# Editing a nanobody against a CarD-like domain

The target is a CarD-like/TRCF RNAP-interacting domain-containing protein from Bacillota, or possibly one domain of it: MNKPSKSKEEKKDAPQFPTYKGKPLVRCGDVIYYGSMRDKYVIKLEIKSKKRVLDMDVADKVTIQLMYTDPDIRSRKQIVKSSIKDGLYLAMDIADAWLERALAE

The starting binder is a 122-residue nanobody (VHH): QVQLQESGGGLVQAGGSLRLSCAAAGRTSSIYTYGWFRQAPGKEREFVGTMSTDGLFLYYADSVKGRFIISRDNAKNTVYLQMNSLKPEDTAVYYCAASREVGKDASYYKYWGQGTQVTVSS

Here is the predicted structure of the unmutated complex.
């Protein structure tokens, strides 16, 4: 399977991803990509642990990685920054700050 | 194209419990996030809590944390707010909201219900 991002295209029937602060969230199992693969950088969030709260499994430890989107960069060099946070909402706040700063440079 | 209807409000004594329901109808596949908000007379609308349909995003306002529990019945497109250890300051009209967008601020929510009154007497 190739990278999920493609050239910009608006289609009436295409499914829409959920968003955070206007940027898409694309989930693949316990991994969430935040932002666009068309940009120079994207955020990779990985849910490392969950805790049971009543009938729900809620994200507990979440790794945040700011990454280059260029597939020709070697994998260990694709990660620009990394952190681990408690819970997905805190992780998203940090992720958005990193991504906005990186895309502004 | 999404309709939300709250129910379950009423009068309850301090220390009591109440469960609100929010039924979603229409194009519910466009919903990723449910939010609960409340508004007391003369006050601005206040965030209560939010939950995504996959359970990944779950957050409560500090004023209700540990007392209120959001849950969901996926089969019925219904989200619930279980309110325990109720206090008179919880008295408000409670609103269910929904969006594809994740967020704690009311501006992130596109669809809103009509509200249900909760009154907590001392």
């Amino acid at each position: 399977m190739n990278k999920p991002s493609k050239s910009k295209e608006e289609k009436k029937d295409a499914p829409q991803f959920p968003t955070y602060k206007g940027k898409p969230l694309v989930r693949c199992g316990d991994v969430i990509y935040y932002g666009s693969m068309r940009d120079k950088y994207v955020i990779k969030l990985e849910i490392k642990s969950k805790k049971r709260v009543l009938d729900m499994d809620v994200a507990d430890k979440v790794t945040i990685q700011l990454m280059y989107t260029d597939p020709d960069i070697r994998s260990r060099k694709q990660i620009v920054k990394s952190s681990i946070k408690d819970g997905l909402y805190l992780a998203m706040d940090i992720a958005d700050a990193w991504l906005e700063r990186a895309l502004a440079e | 194209q999404v309709q939300l209807q709250e129910s379950g409000g009423g009068l309850v004594q301090a220390g009591g419990s109440l469960r609100l329901s929010c039924a979603a109808a229409g194009r519910t596949s466009s919903i990723y996030t449910y939010g609960w908000f409340r508004q007391a007379p003369g006050k601005e609308r206040e965030f209560v809590g939010t939950m995504s349909t996959d359970g990944l995003f779950l957050y409560y306002a500090d004023s209700v944390k540990g007392r209120f529990i959001i849950s969901r019945d996926n089969a019925k497109n219904t989200v619930y707010l279980q309110m325990n250890s109720l206090k008179p300051e919880d008295t408000a009209v409670y609103y269910c909201a929904a969006s594809r967008e994740v967020g704690k601020d009311a501006s992130y929510y596109k669809y809103w219900g009509q509200g249900t009154q909760v009154t907590v007497s001392s």

Residues are numbered sequentially along each chain, without an antibody numbering scheme. Every structure here, like every gain or loss in binding, is a computational estimate rather than a measurement.

The site on the target includes a loop spanning Q16 to Y20, a helix carrying L88, Y89, M92 and D93, and strand residues such as L25, R27 and M56 to A59. At the start, the binder's CDR3 runs along the loop and reaches target Y89, while its CDR2 covers the strands and part of the helix. Each variant is made from, and compared with, the best design so far, which we call the template.

## G55S and K104R

Computational assessment of G55S with K104R places the variant far above the template. In CDR2, G55 only grazes target D57 and V58, whereas serine rests against target M56. In CDR3, arginine keeps the lysine's contact with target Y89 and adds a salt bridge to target D93, a pairing that suits its long reach and broad charged head. Binder V102 also picks up target L25. Either edit could account for the gain, and both enter the template.

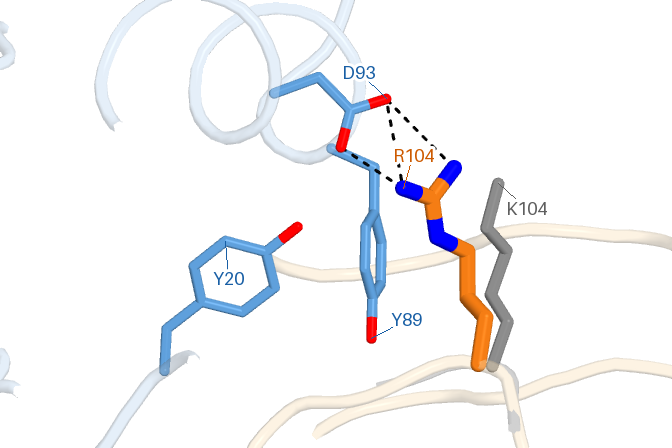
K104R is shown with target Y20, Y89 and D93, with the old side chain in gray, the new one in orange and target residues in blue. These views use one predicted model apiece and draw its polar contacts as dashes; a bond that most other predictions lack is treated as absent in the text.

## V102A and R104K

With V102A and R104K, the binder is predicted to bind far more weakly than the template. In the template's CDR3, V102 sits against target Y20, L25 and Y89, and R104 pairs with target D93. The variant has no reliable pose to inspect. The starting design docks with lysine at 104, which casts suspicion on the small alanine, but the edits are not separated. Neither is kept.

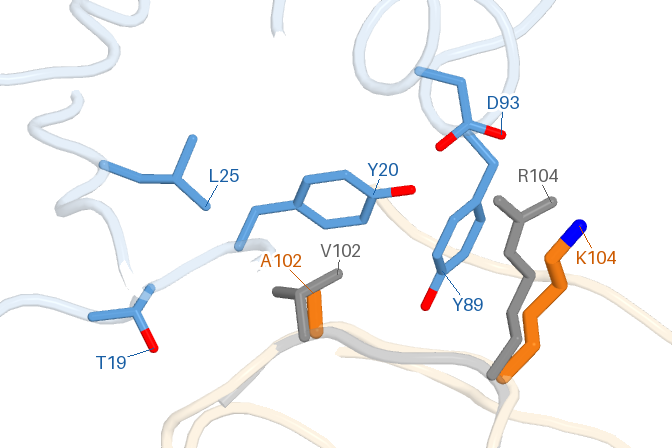
V102A and R104K are shown with target T19, Y20, L25, Y89 and D93.

## E101D

Predicted binding improves after E101D. The CDR3 glutamate hardly reaches target T19, but aspartate lies against it and hydrogen bonds to both its side chain and its backbone. Binder R104 also gains a hydrogen bond to target Y20. Aspartate has the same charge and is one carbon shorter, so the benefit probably comes from better placement of the carboxylate. D101 joins the template.

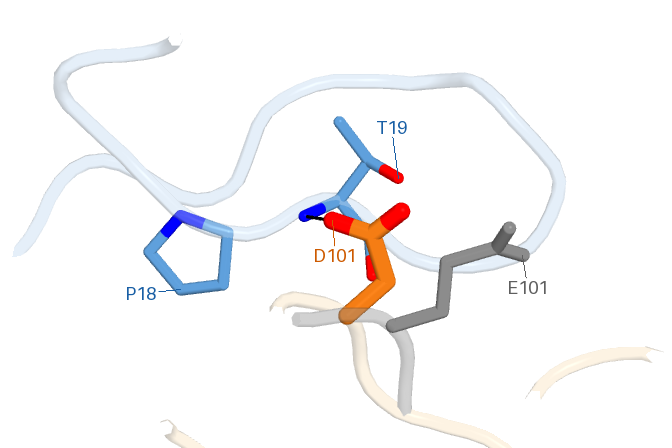
E101D is shown with target P18 and T19.

## T50D and Y59E

Taken as a whole, the variant with T50D and Y59E is expected to bind far less tightly than the template. Both CDR2 positions touch target Y89 before and after, and D50 even adds a hydrogen bond to it. However, binder G103 loses its backbone hydrogen bond to that tyrosine, and binder V102 loses target L25. Crowding carboxylates around an aromatic ring may cost more in lost hydration than the new bond repays. The template stays as it is.

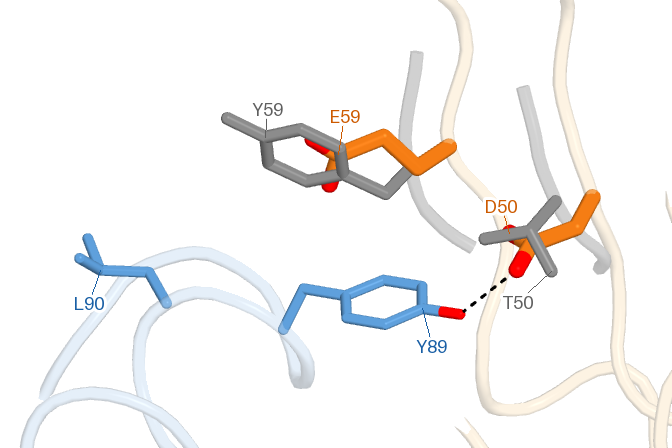
T50D and Y59E are shown with target Y89 and L90.

## V102F

For V102F, the computed result is a large loss relative to the template. Valine contacts target Y20, L25 and Y89 while its backbone hydrogen bonds to that of target T19. With phenylalanine, no dependable pose emerges. The larger ring may be hard to accommodate in this template, though there are no new contacts to confirm that. Valine stays.

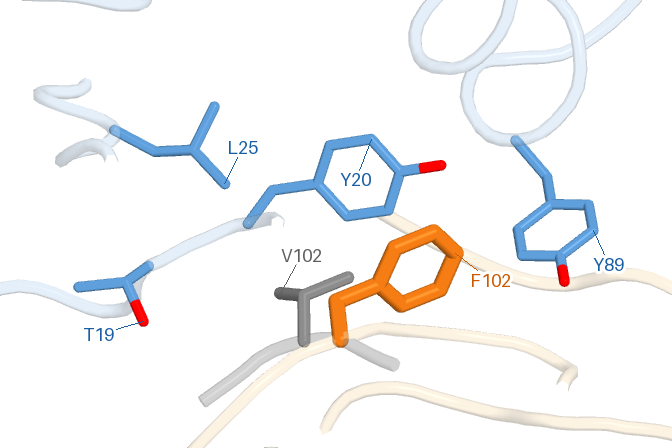
V102F is shown with target T19, Y20, L25 and Y89.

## Y108A

Following Y108A, the binder is predicted to hold the target more tightly. This CDR3 tyrosine only brushes target K21, and alanine makes no consistent contact with the target, so the contacts do not explain the gain. Removing the ring might let the loop settle more easily. A108 is carried forward.

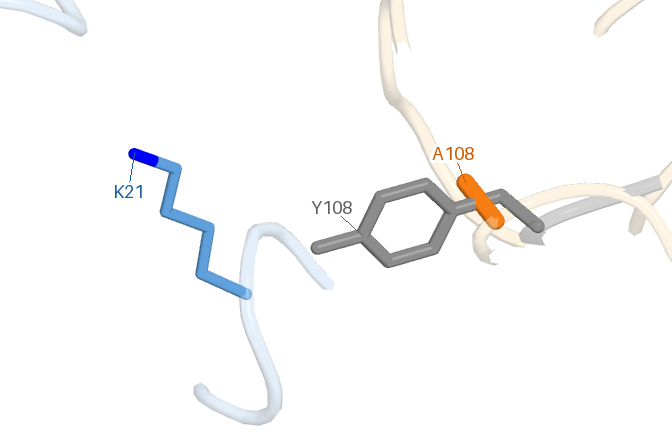
Y108A is shown with target K21.

## G103M

Modelling of G103M places it below the template. The CDR3 glycine hydrogen bonds through its backbone to target Y89, and methionine trades this for contact with target Y20 and K21. New backbone hydrogen bonds link binder L56 to target A59 and binder R100 to target T19, but binder D101 loses its bond to the T19 backbone. A side chain at 103 seems to rearrange the loop at a net cost, despite the added contacts. Glycine is retained.

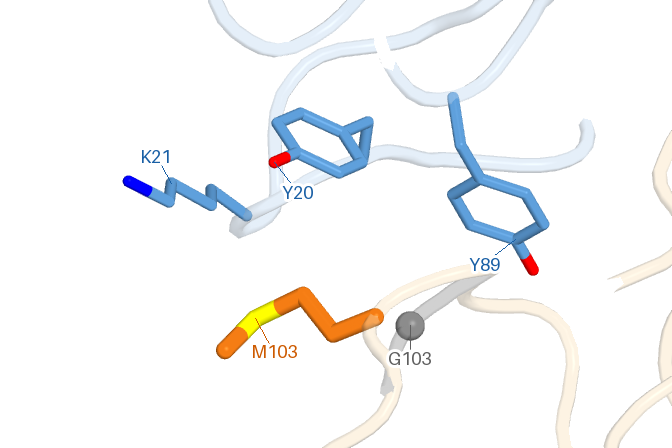
G103M is shown with target Y20, K21 and Y89.

## Y59K and R100D

Carrying Y59K and R100D, the binder is expected to bind much more weakly than the template. Y59 in CDR2 normally leans on target Y89, and R100 in CDR3 on target Q16 and F17. The variant replaces a ring with a charge at one position and reverses the charge at the other. It cannot be placed with confidence, and the loss cannot be assigned to either edit. Both are dropped.

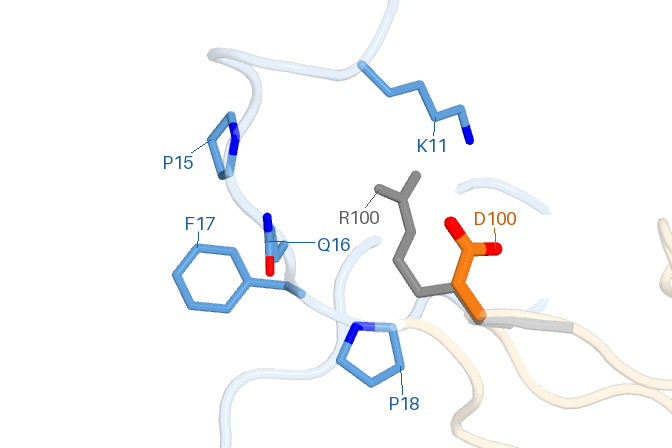
R100D is shown with target K11, P15, Q16, F17 and P18, with the variant laid onto the earlier design's pose.

## Y59D

Computed binding deteriorates after Y59D. Aspartate still touches target Y89, so the partner is unchanged, but a small charged group is probably a poorer neighbor for that ring than another aromatic. This single edit supports a preference for tyrosine that the earlier pairs could only suggest. Y59 remains.

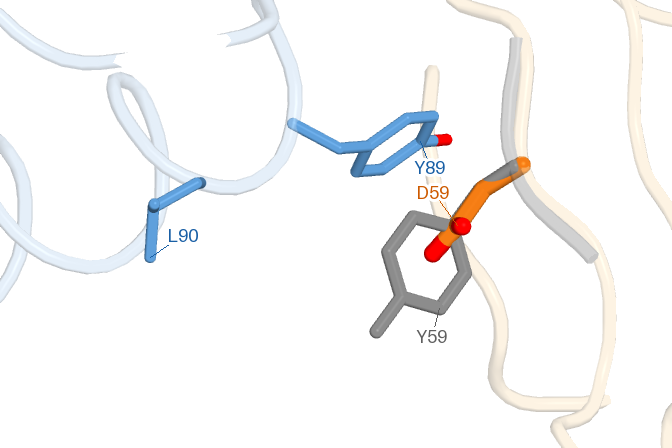
Y59D is shown with target Y89 and L90.

## L58F and G103H

The variant with L58F and G103H is predicted to bind far less tightly than the template. In CDR2, L58 only skims target V58 and Y89, while phenylalanine settles against target M56 and V58. In CDR3, histidine gives up the glycine's backbone hydrogen bond to target Y89 and makes only glancing contact with it and target K21. G103M loses the same bond, which makes 103 a plausible culprit, although F58 may contribute. Neither edit is adopted.

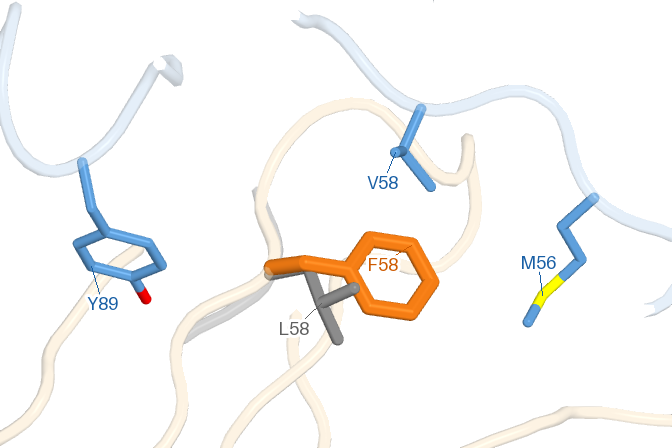
L58F is shown with target M56, V58 and Y89.

## S55G and D101E

For S55G with D101E, the prediction is a large loss against the template. Both edits restore starting residues. Glycine loses the serine's firm contact with target M56, and glutamate loses the aspartate's hydrogen bonds to target T19. This agrees with the earlier gain from E101D, but leaves the separate worth of serine unknown. The template keeps S55 and D101.

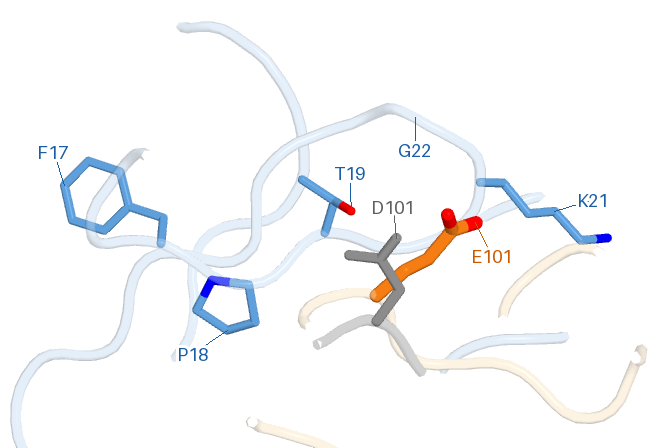
D101E is shown with target F17, P18, T19, K21 and G22.

## Y59V and R100F

Following Y59V and R100F, the binder is expected to bind less tightly. Valine still meets target Y89, and phenylalanine covers target P18 as well as the arginine's partners, Q16 and F17. The contacts alone give no clear reason for the decline. The smaller surface at 59 or the missing charge at 100 could be responsible. The template is unchanged.

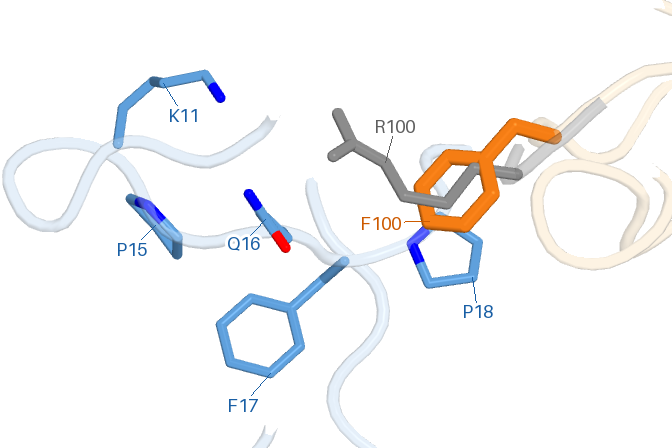
R100F is shown with target K11, P15, Q16, F17 and P18.

## M51F

Assessment of M51F puts its predicted binding below the template's. The CDR2 methionine nestles against target M56, which phenylalanine only just reaches. Both are hydrophobic, so shape is the likely difference: a flexible chain can bend toward a partner where a rigid ring cannot. M51 is kept.

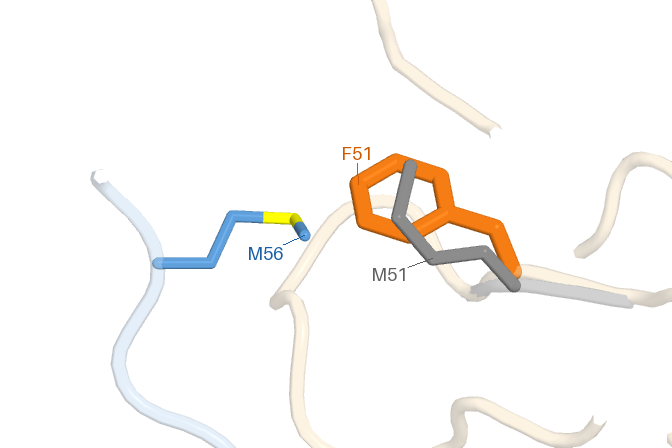
M51F is shown with target M56.

## L58V and V102F

With L58V and V102F, the binder is predicted to bind more strongly than the template. Binder V58 sits firmly against target V58, which leucine only skims. Binder F102 preserves the valine's contacts, including the backbone bond to target T19, and adds target P18. CDR2 also shifts: S55 hydrogen bonds to the backbone of target D57, and L56 leaves target R27 and I47 for K50 while pairing its backbone with target A59.

Recall that V102F alone gives a large predicted loss in an earlier template. This variant differs from that one by L58V and Y108A, so the ring's effect appears to depend on the rest of the binder. We cannot credit either new edit alone, and both enter the template.

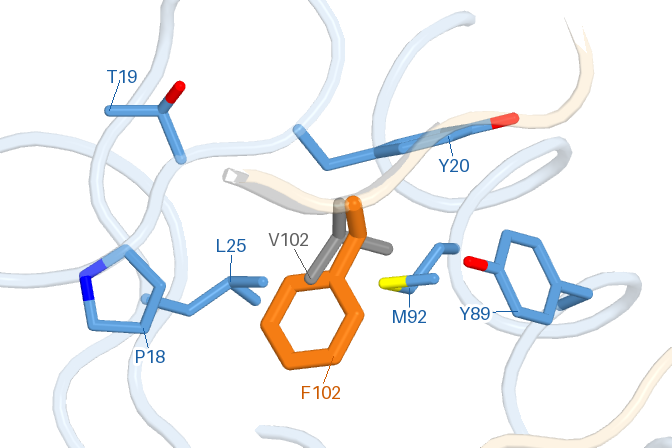
V102F is shown with target P18, T19, Y20, L25, Y89 and M92.

## L56F and R100P

Modelled binding deteriorates sharply after L56F and R100P. In the template, L56 touches target K50 and pairs with the backbone of target A59, while R100 lies loosely along target Q16 to T19. The variant yields no trustworthy pose. A bulky ring could disturb CDR2, and proline, which restricts the backbone and lacks an amide hydrogen, could distort CDR3. Both are discarded.

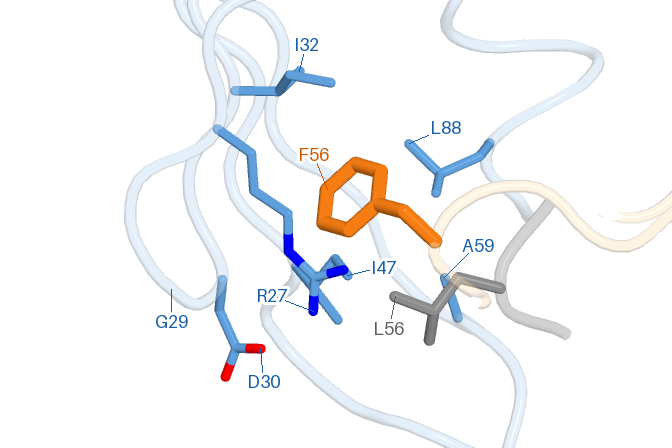
L56F is shown with target R27, G29, D30, I32, I47, A59 and L88.

## R100L

Taken alone, R100L is expected to make the binder hold far less tightly than the template. Arginine and leucine both touch the target loop around Q16 to P18 only lightly, and binder L56 returns to target R27 and I47. These changes do not readily explain so large a loss. Arginine may matter through its charge or by supporting the shape of CDR3, which would fit the losses in the variants with aspartate, phenylalanine and proline here. R100 stays.

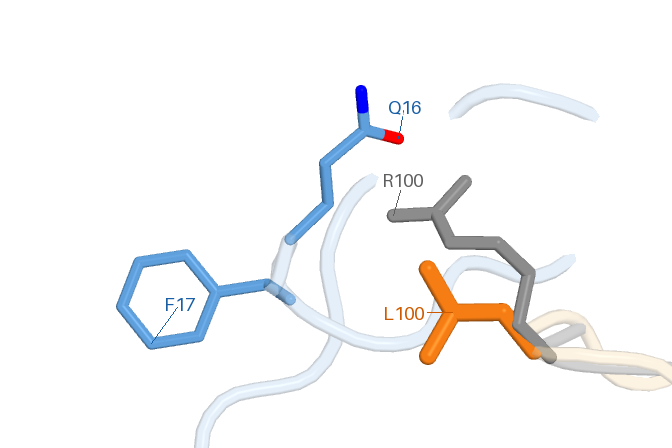
R100L is shown with target Q16 and F17.

## F102S and R104S

For F102S with R104S, the computed outcome is a large loss relative to the template. Serine is too small and polar to replace the ring among target P18, Y20, L25 and Y89. Nor can it offer the arginine's reach to target Y20 or its salt bridge to target D93. No convincing pose is found, and the two effects cannot be separated. Neither edit is kept.

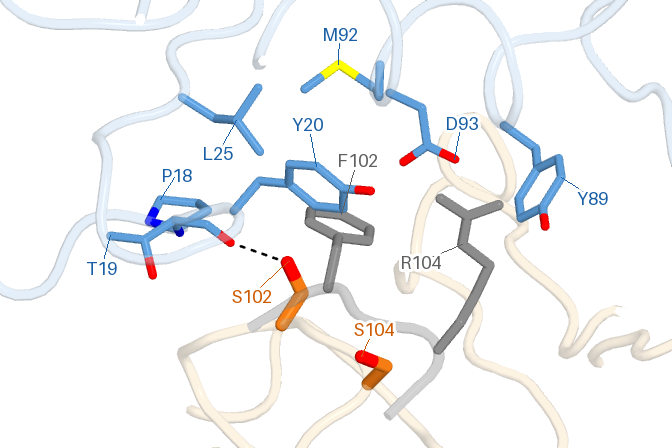
F102S and R104S are shown with target P18, T19, Y20, L25, Y89, M92 and D93.

## L56V

Following L56V, the binder is predicted to bind much less tightly. Leucine reaches target K50 and makes a backbone hydrogen bond with target A59, whereas the valine variant has no well-defined pose. Valine is shorter and branches closer to the backbone. Together with the loss in the variant carrying F56, this suggests that leucine's shape matters beyond its hydrophobicity. L56 remains.

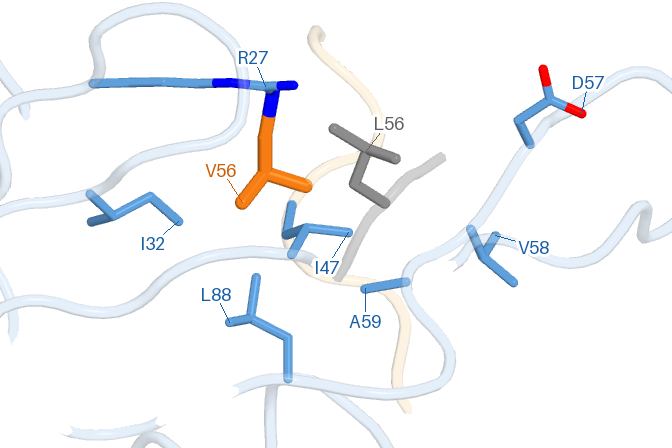
L56V is shown with target R27, I32, I47, D57, V58, A59 and L88.

## The final design

The best design overall carries G55S, L58V, E101D, V102F, K104R and Y108A. It is predicted to bind far better than the start, with a confidently modelled interface.

Its sequence is: QVQLQESGGGLVQAGGSLRLSCAAAGRTSSIYTYGWFRQAPGKEREFVGTMSTDSLFVYYADSVKGRFIISRDNAKNTVYLQMNSLKPEDTAVYYCAASRDFGRDASAYKYWGQGTQVTVSS

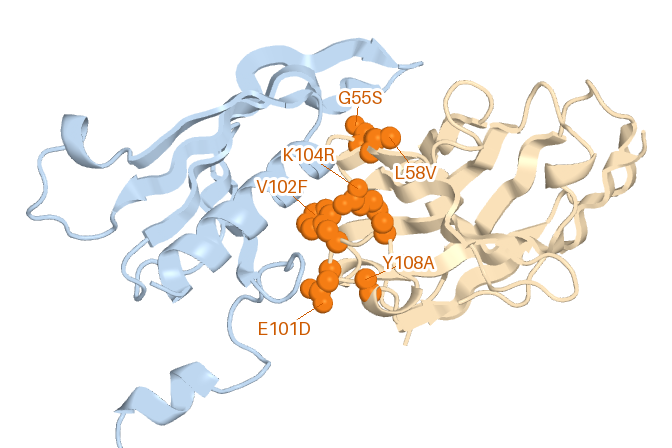
The whole final complex is shown with the target in pale blue, the binder in pale orange and the side chains that differ from the start as orange spheres.

## What this target wants from a binder

The predictions favor a binder that surrounds target Y89, here with T50, F57, Y59 and CDR3 residues 102 to 104. In CDR3, they favor a short carboxylate at 101 for target T19, glycine at 103 for the backbone bond to target Y89, and arginine at 104 for target Y20 and D93. Position 102 suits a hydrophobic side chain between the target's loop and helix, with phenylalanine favored only in the variant that also has V58 and A108. Arginine at 100 is preferred despite its light contacts, as is alanine over tyrosine at 108.

In CDR2, the predictions favor flexible M51 against target M56, leucine at 56 beside the target's strands, and tyrosine at 59. S55 and V58 fit along target M56 to V58, though neither is tested alone. Binder D54, which pairs with target R27, and F57, which covers target I32, L88, Y89 and M92, are never edited.

The predictions argue against carboxylates beside target Y89, bulky side chains at 103, a ring at 51 and replacing L56 or R100. Shrinking 102 while also replacing R104 is disfavored too. Extra contacts are not enough in themselves, since several variants gain some and are still predicted to bind more weakly.